# Designing a nanobody against a RelE/ParE family toxin

The target is a type II toxin-antitoxin system RelE/ParE family toxin from Maribellus: MKLYVLKIHPFAESELMDARKWYNFQKENLGDEFIREVEAKLKQIISNPHRFRKIRSDVRVAVLKRFPFSVVFSIAESHVEIYSFFHHSRNPKIWKRRTK

The starting binder is a nanobody (VHH): QVQLVESGGGLVQAGGSLRLSCAASGSSISRYNMGWYRQAPGKQREVVATSLNIGMTFYADSVKGRFTISRDNDKNTVDLQMNNLKPEDTADYYCRADSVSRRDFNAAYWGQGTQVTVSS

A model of the two together, with the target as the first chain:
Amino acid sequence: MKLYVLKIHPFAESELMDARKWYNFQKENLGDEFIREVEAKLKQIISNPHRFRKIRSDVRVAVLKRFPFSVVFSIAESHVEIYSFFHHSRNPKIWKRRTK
Amino acid sequence: QVQLVESGGGLVQAGGSLRLSCAASGSSISRYNMGWYRQAPGKQREVVATSLNIGMTFYADSVKGRFTISRDNDKNTVDLQMNNLKPEDTADYYCRADSVSRRDFNAAYWGQGTQVTVSS
Repeated sequence: MKLYVLKIHPFAESELMDARKWYNFQKENLGDEFIREVEAKLKQIISNPHRFRKIRSDVRVAVLKRFPFSVVFSIAESHVEIYSFFHHSRNPKIWKRRTK
Repeated sequence: QVQLVESGGGLVQAGGSLRLSCAASGSSISRYNMGWYRQAPGKQREVVATSLNIGMTFYADSVKGRFTISRDNDKNTVDLQMNNLKPEDTADYYCRADSVSRRDFNAAYWGQGTQVTVSS
């Protein structure tokens, strides 16, 4: 079974680190819980990325359970490209310009 | 730009262990997602383990529980501890760095590789 390599857009990395900091500021260890759920979702994605619903052309979404975030990604030949760790209250154009 | 040099490969009996090391120079590995890949003769190159600069690690199913990737930002190294080796682990092993920078997001760097042979 093929394992996909993650390729994380720099803006997506910033979104992840900012969210971790924000949750840790709200409550001790909450940011770490957020990161653990993101890690679990990423493992699901790289194992079977085609299971996740397309929202346009080649862009797919995986929704977190406990946090109002989604992983926005596409599938390439042997890697998964992560465009955003998207907070549901934000404007989706934030990641759309990354997908070109 | 980062330069990568692998070491630690060799011949080992099945059930044995090896530790591969990837020494980076020219840039800090903290600016990269790092990975170990392997290629057996006649096979496509495959990812073995990945260490993201944000601290997450991922493993191919074939090596889970046996291999451990670790990075040391202070020594600027990424290691692959390989335990309970099997003949099917025989391959050339390569270190790869993928830039997380906006300016060179698509830039990837490879080492020259180190050969691992596992005999039965």

The target site combines strand residues Val5 to Ile8, loop residues Leu3 and His9, and helical stretches from Pro10 to Met17 and Ile35 to Ile46. Numbering is sequential along each chain, without antibody conventions. All structures and binding outcomes here are computed predictions, not measurements.

## Design 1

The binder's Met56, in CDR2, packs against target Val38, Glu39 and Leu42. Claim: Met56→Leu improves predicted binding. Agree or disagree?

Prediction: Disagree; it binds far worse, with no reliable pose. Leucine is also hydrophobic, but its branched shape may fit this helix less well than flexible methionine.

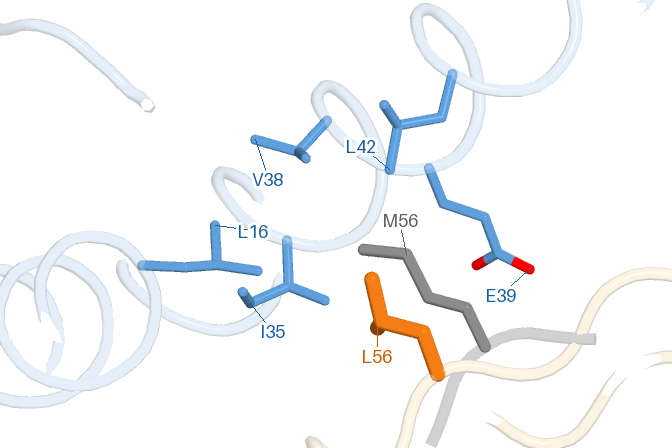
Met56→Leu near target Val38, Glu39 and Leu42, with the old side chain gray, the new one orange and target residues blue. In every panel, a dashed line is a polar contact in that particular model; the text counts only contacts that most of the models share.

## Design 2

Does Met56→Ala, at the same helix contact, strengthen modelled binding?

Prediction: No, it binds far worse, and its placement is uncertain. Alanine probably cannot reach the surface methionine covers.

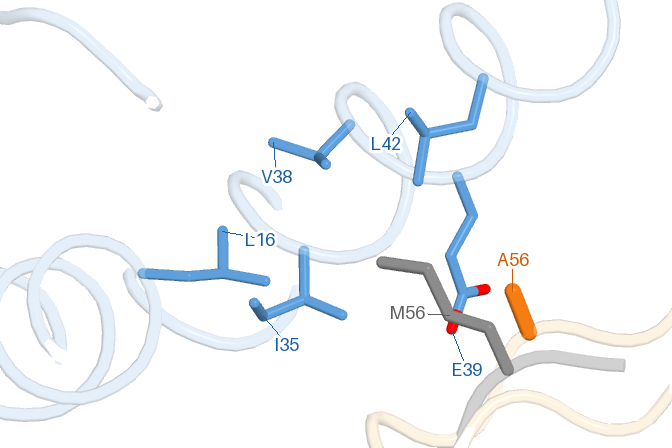
Met56→Ala near target Val38, Glu39 and Leu42.

## Design 3

Leu52, in the binder's CDR2, only grazes target Leu6 and Ile8. Determine whether predicted binding rises after Leu52→Ile.

Prediction: No, it falls, and no dependable pose emerges. Such light contacts explain little; branching nearer the backbone may disturb the loop.

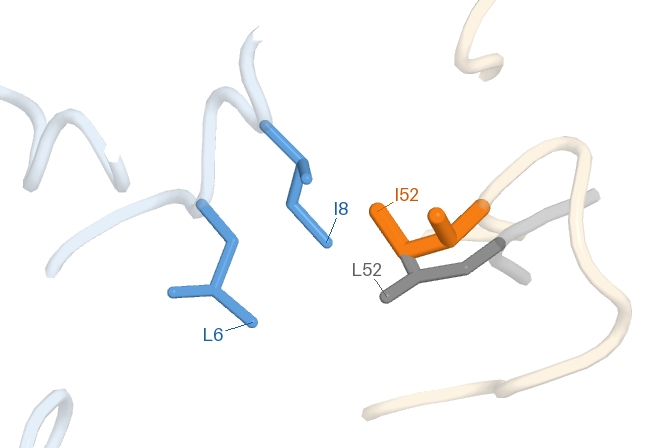
Leu52→Ile near target Leu6 and Ile8.

## Design 4

The binder's Phe58 (CDR2) rests on target Leu6, Leu42, Lys43 and Ile46, while Phe105 (CDR3) lies along Lys7 to Pro10. Are Phe58→Val and Phe105→Trp together expected to make the binder stickier?

Prediction: No, far less sticky, with no settled pose. Valine may leave a gap or tryptophan may crowd the strand; their effects cannot be separated.

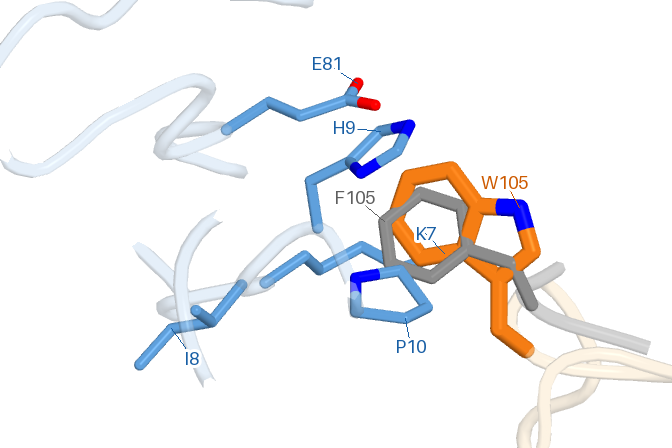
Phe105→Trp near target Lys7, Ile8, His9 and Pro10.

## Design 5

The binder's Met56 packs on the target helix, and Asn106 (CDR3) hydrogen-bonds to target Lys7. Could Met56→Glu with Asn106→Asp boost predicted affinity?

Prediction: No, it likely reduces binding greatly, and the pose is uncertain. Aspartate could in principle pair with Lys7, but glutamate brings charge to a hydrophobic patch beside acidic Glu39. Neither substitution is tested alone.

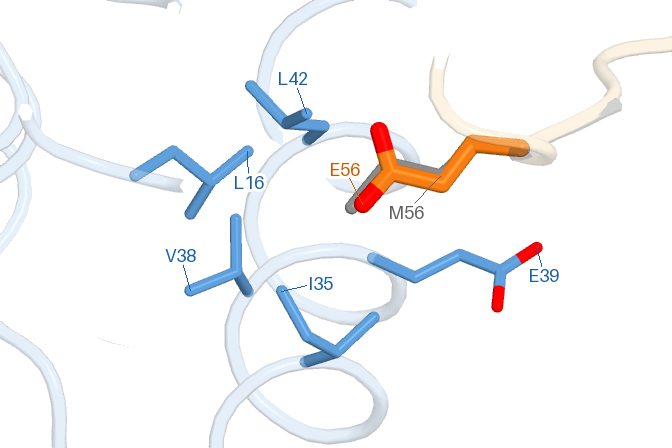
Met56→Glu, laid onto the earlier design's pose, near target Val38, Glu39 and Leu42.

## Design 6

The binder's Asn53, in CDR2, hydrogen-bonds to target Glu13. Claim: Asn53→His gives a better predicted binder than the best design so far. Agree or disagree?

Prediction: Agree, it binds better, and His53 is carried forward. Histidine keeps the hydrogen bond and also packs against Glu13, so its ring plausibly adds useful contact.

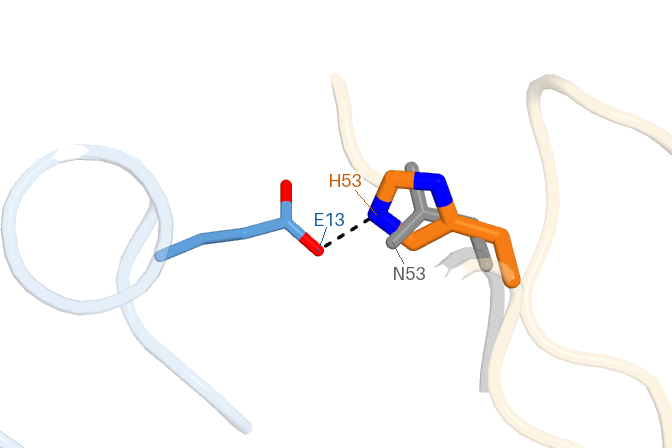
Asn53→His beside target Glu13.

## Design 7

The binder's His53 engages target Glu13, and Arg102 (CDR3) packs on Pro10 and Phe11. Do His53→Val and Arg102→Leu improve modelled binding?

Prediction: No, it binds far worse. Leu102 keeps both contacts, but Val53 has no stable partner. Binder Ile54 trades target Glu13 for Leu16, Met56 gains Ile35, and Asn33 now hydrogen-bonds to Glu13. Losing a polar group at 53 is a plausible cause, though Leu102 may contribute.

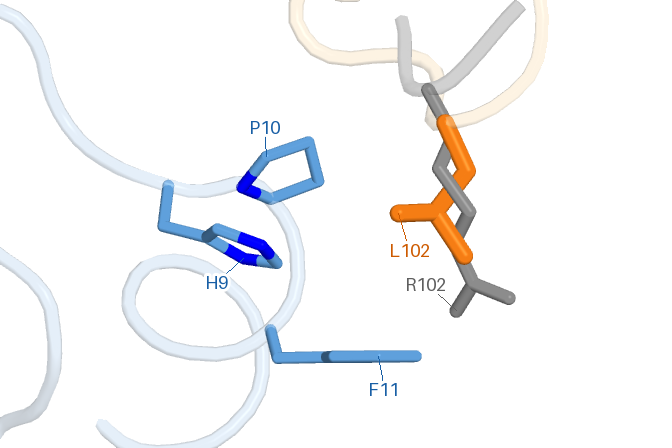
Arg102→Leu near target His9, Pro10 and Phe11.

## Design 8

The binder's Phe58 contacts target Leu6, Leu42, Lys43 and Ile46. Determine whether computed binding rises after Phe58→Glu.

Prediction: No, it falls sharply, with no trustworthy pose. Despite nearby Lys43, this mostly hydrophobic patch probably suits a ring better than a carboxylate.

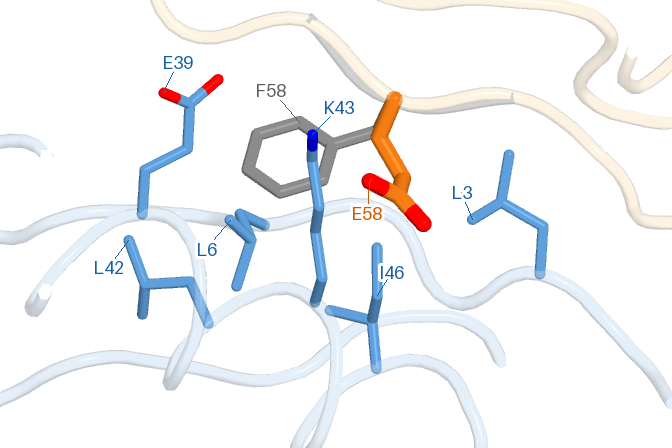
Phe58→Glu, laid onto the earlier design's pose, near target Leu6, Leu42, Lys43 and Ile46.

## Design 9

The binder's Leu52 brushes target Leu6 and Ile8, and Arg102 lies against Pro10 and Phe11. Are Leu52→Pro and Arg102→Gln expected to make it stickier?

Prediction: No, far less sticky, and the pose is unresolved. Proline may distort CDR2, and shorter glutamine may cover less of the target; either could be responsible.

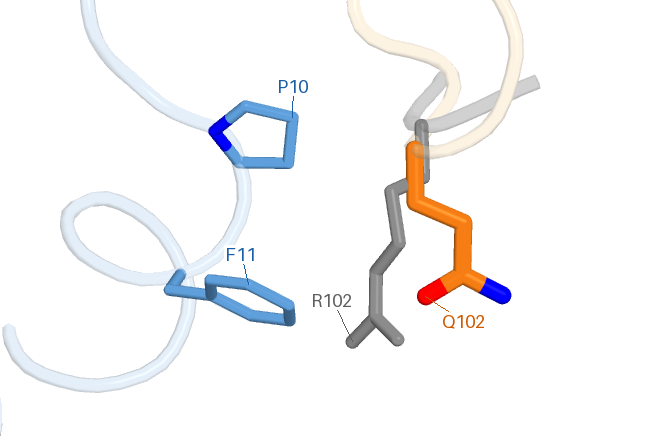
Arg102→Gln near target Pro10 and Phe11.

## Design 10

The binder's Phe58 sits between target Leu6 and the helix carrying Leu42, Lys43 and Ile46. Could Phe58→Trp boost predicted affinity?

Prediction: No, it likely weakens binding greatly, leaving no reliable pose. Tryptophan is aromatic too, so its bulk or shape is the probable problem.

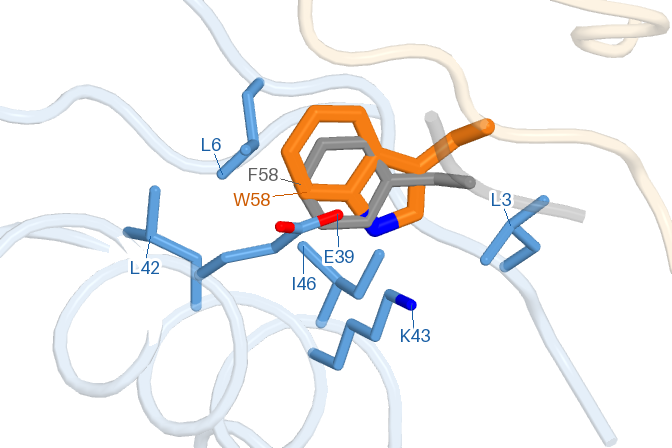
Phe58→Trp near target Leu6, Leu42, Lys43 and Ile46.

## Design 11

The binder's His53 both hydrogen-bonds to and packs on target Glu13. Claim: His53→Lys beats the best design so far in predicted binding. Agree or disagree?

Prediction: Disagree; it is about equal, and His53 stays. Lysine only skims Glu13, but attraction between their opposite charges may offset the lost contacts.

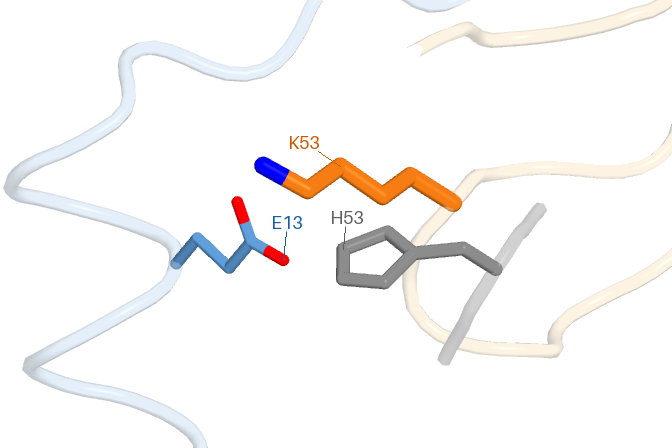
His53→Lys beside target Glu13.

## Design 12

In the binder's CDR2, Ile54 packs on target Glu13 and Met17, and Met56 on Val38, Glu39 and Leu42. Do Ile54→Val and Met56→Asn strengthen modelled binding?

Prediction: No, it binds far worse, with no clear placement. Both shorten side chains, and asparagine adds polarity. The loss fits the other Met56 results, leaving Val54's role unknown.

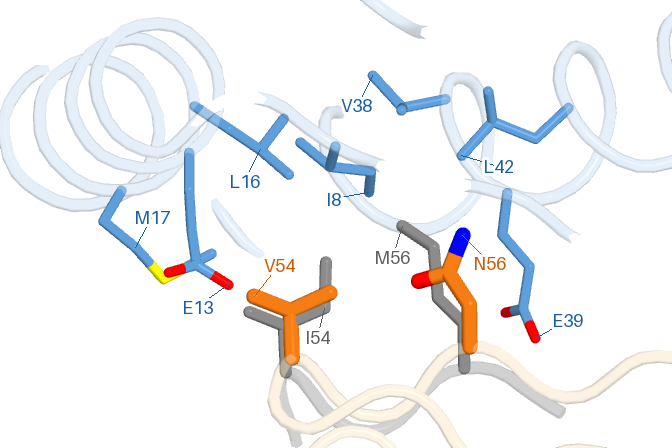
Ile54→Val and Met56→Asn, laid onto the earlier design's pose, near target Glu13, Met17, Val38, Glu39 and Leu42.

## Design 13

The binder's Ala108, in CDR3, has no lasting contact with the target. Determine whether predicted binding rises after Ala108→Tyr.

Prediction: Yes, it rises, and Tyr108 is kept alongside His53. Tyrosine makes no stable target contact either, so contacts do not explain the gain. It might steady CDR3.

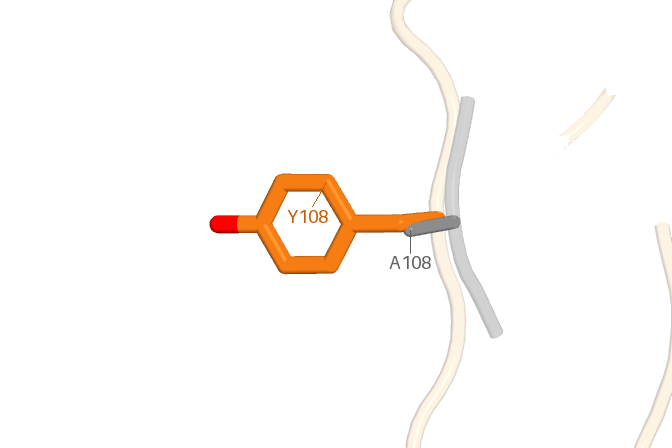
Ala108→Tyr, with no target residue close enough to draw.

## Design 14

The binder's Phe105 spans target Lys7, Ile8, His9 and Pro10. Is Phe105→Val expected to make it stickier?

Prediction: No, far less sticky. Valine reaches only Pro10. Binder Asn33 and Val100 gain contacts with target Glu13, and Met56 with Val38, but these apparently cannot replace the ring's broad coverage.

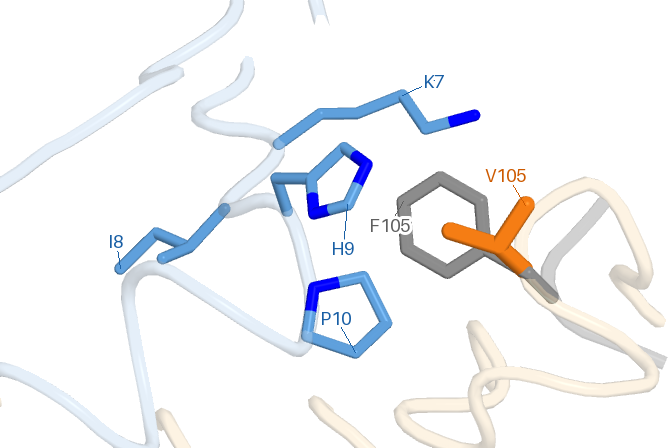
Phe105→Val near target Lys7, Ile8, His9 and Pro10.

## Design 15

The binder's Leu52 still lightly touches target Leu6 and Ile8. Could Leu52→Ile boost predicted affinity with His53 and Tyr108 present?

Prediction: No, it likely reduces binding greatly. Isoleucine grazes only Ile8. That small contact change hardly explains the drop, again suggesting an effect on loop shape.

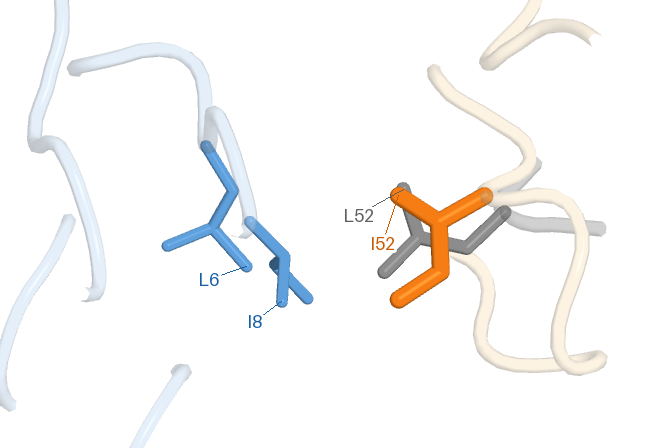
Leu52→Ile near target Leu6 and Ile8.

## Design 16

In the binder's CDR3, Ser99 has no stable target contact, and Val100 just brushes target Pro10 and Glu13. Claim: Ser99→Gly with Val100→Thr improves predicted binding over the best design so far. Agree or disagree?

Prediction: Agree, it binds better, and both are carried forward. Their contacts are unchanged and do not explain the gain. Glycine may relax the loop, or threonine may suit Glu13's polar surroundings; neither can be credited alone.

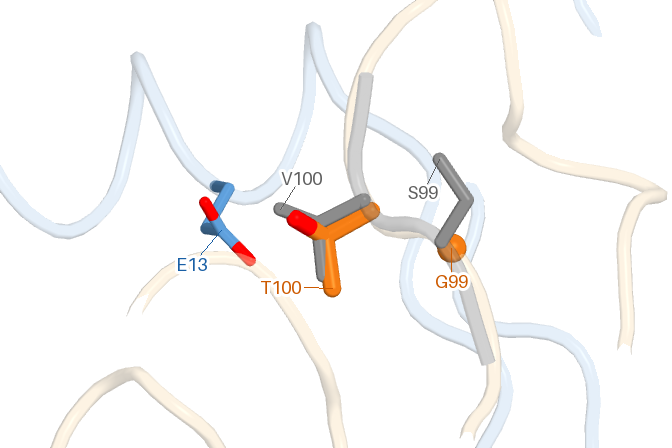
Ser99→Gly and Val100→Thr near target Glu13.

## Design 17

The binder's Leu52 makes only glancing contact with target Leu6 and Ile8. Does Leu52→Gly strengthen modelled binding?

Prediction: No, it binds far worse, without a dependable pose. Together with the isoleucine results, this suggests leucine helps hold CDR2 in shape.

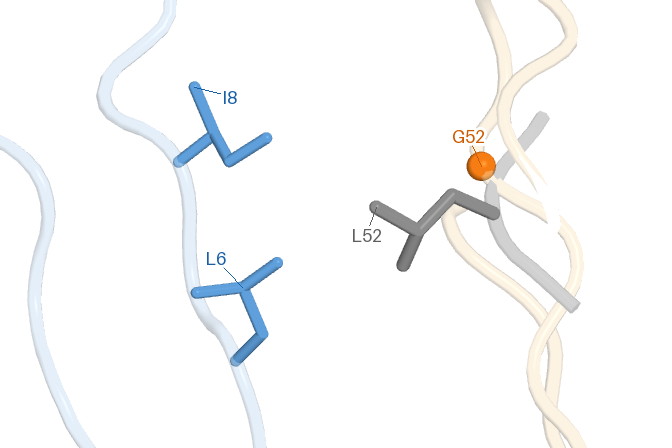
Leu52→Gly near target Leu6 and Ile8.

## The overall best design

Design 16 carries Asn53→His, Ser99→Gly, Val100→Thr and Ala108→Tyr. It is predicted to bind far better than the start, with a confidently modelled interface.

Its sequence is: QVQLVESGGGLVQAGGSLRLSCAASGSSISRYNMGWYRQAPGKQREVVATSLHIGMTFYADSVKGRFTISRDNDKNTVDLQMNNLKPEDTADYYCRADGTSRRDFNAYYWGQGTQVTVSS

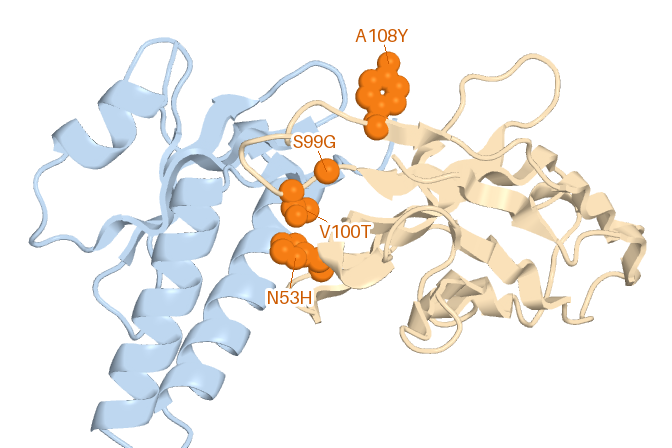
The final complex, with the target pale blue, the binder pale orange and side chains that differ from the start as orange spheres.

## What this target wants

The predictions favor hydrophobic side chains of particular shapes: binder Met56 against target Glu39 and Leu42, Phe58 against Leu6, Leu42, Lys43 and Ile46, and Phe105 along Lys7 to Pro10. Leu52 is favored despite its slight contact. Facing target Glu13, position 53 does best with histidine or lysine.

Binder Val47 (on target Leu3 and Val5), Ile54 (Glu13 and Met17), Arg102 (Pro10 and Phe11) and Asn106 (Lys7) complete the modelled interface, though none is varied alone. Away from close contact, the predictions favor Tyr108 and the Gly99–Thr100 pair in CDR3.

They argue against shrinking position 56 or 105, placing acids on the hydrophobic patches, and assuming that similar residues are interchangeable: Met56→Leu, Phe58→Trp and Leu52→Ile all lower predicted binding.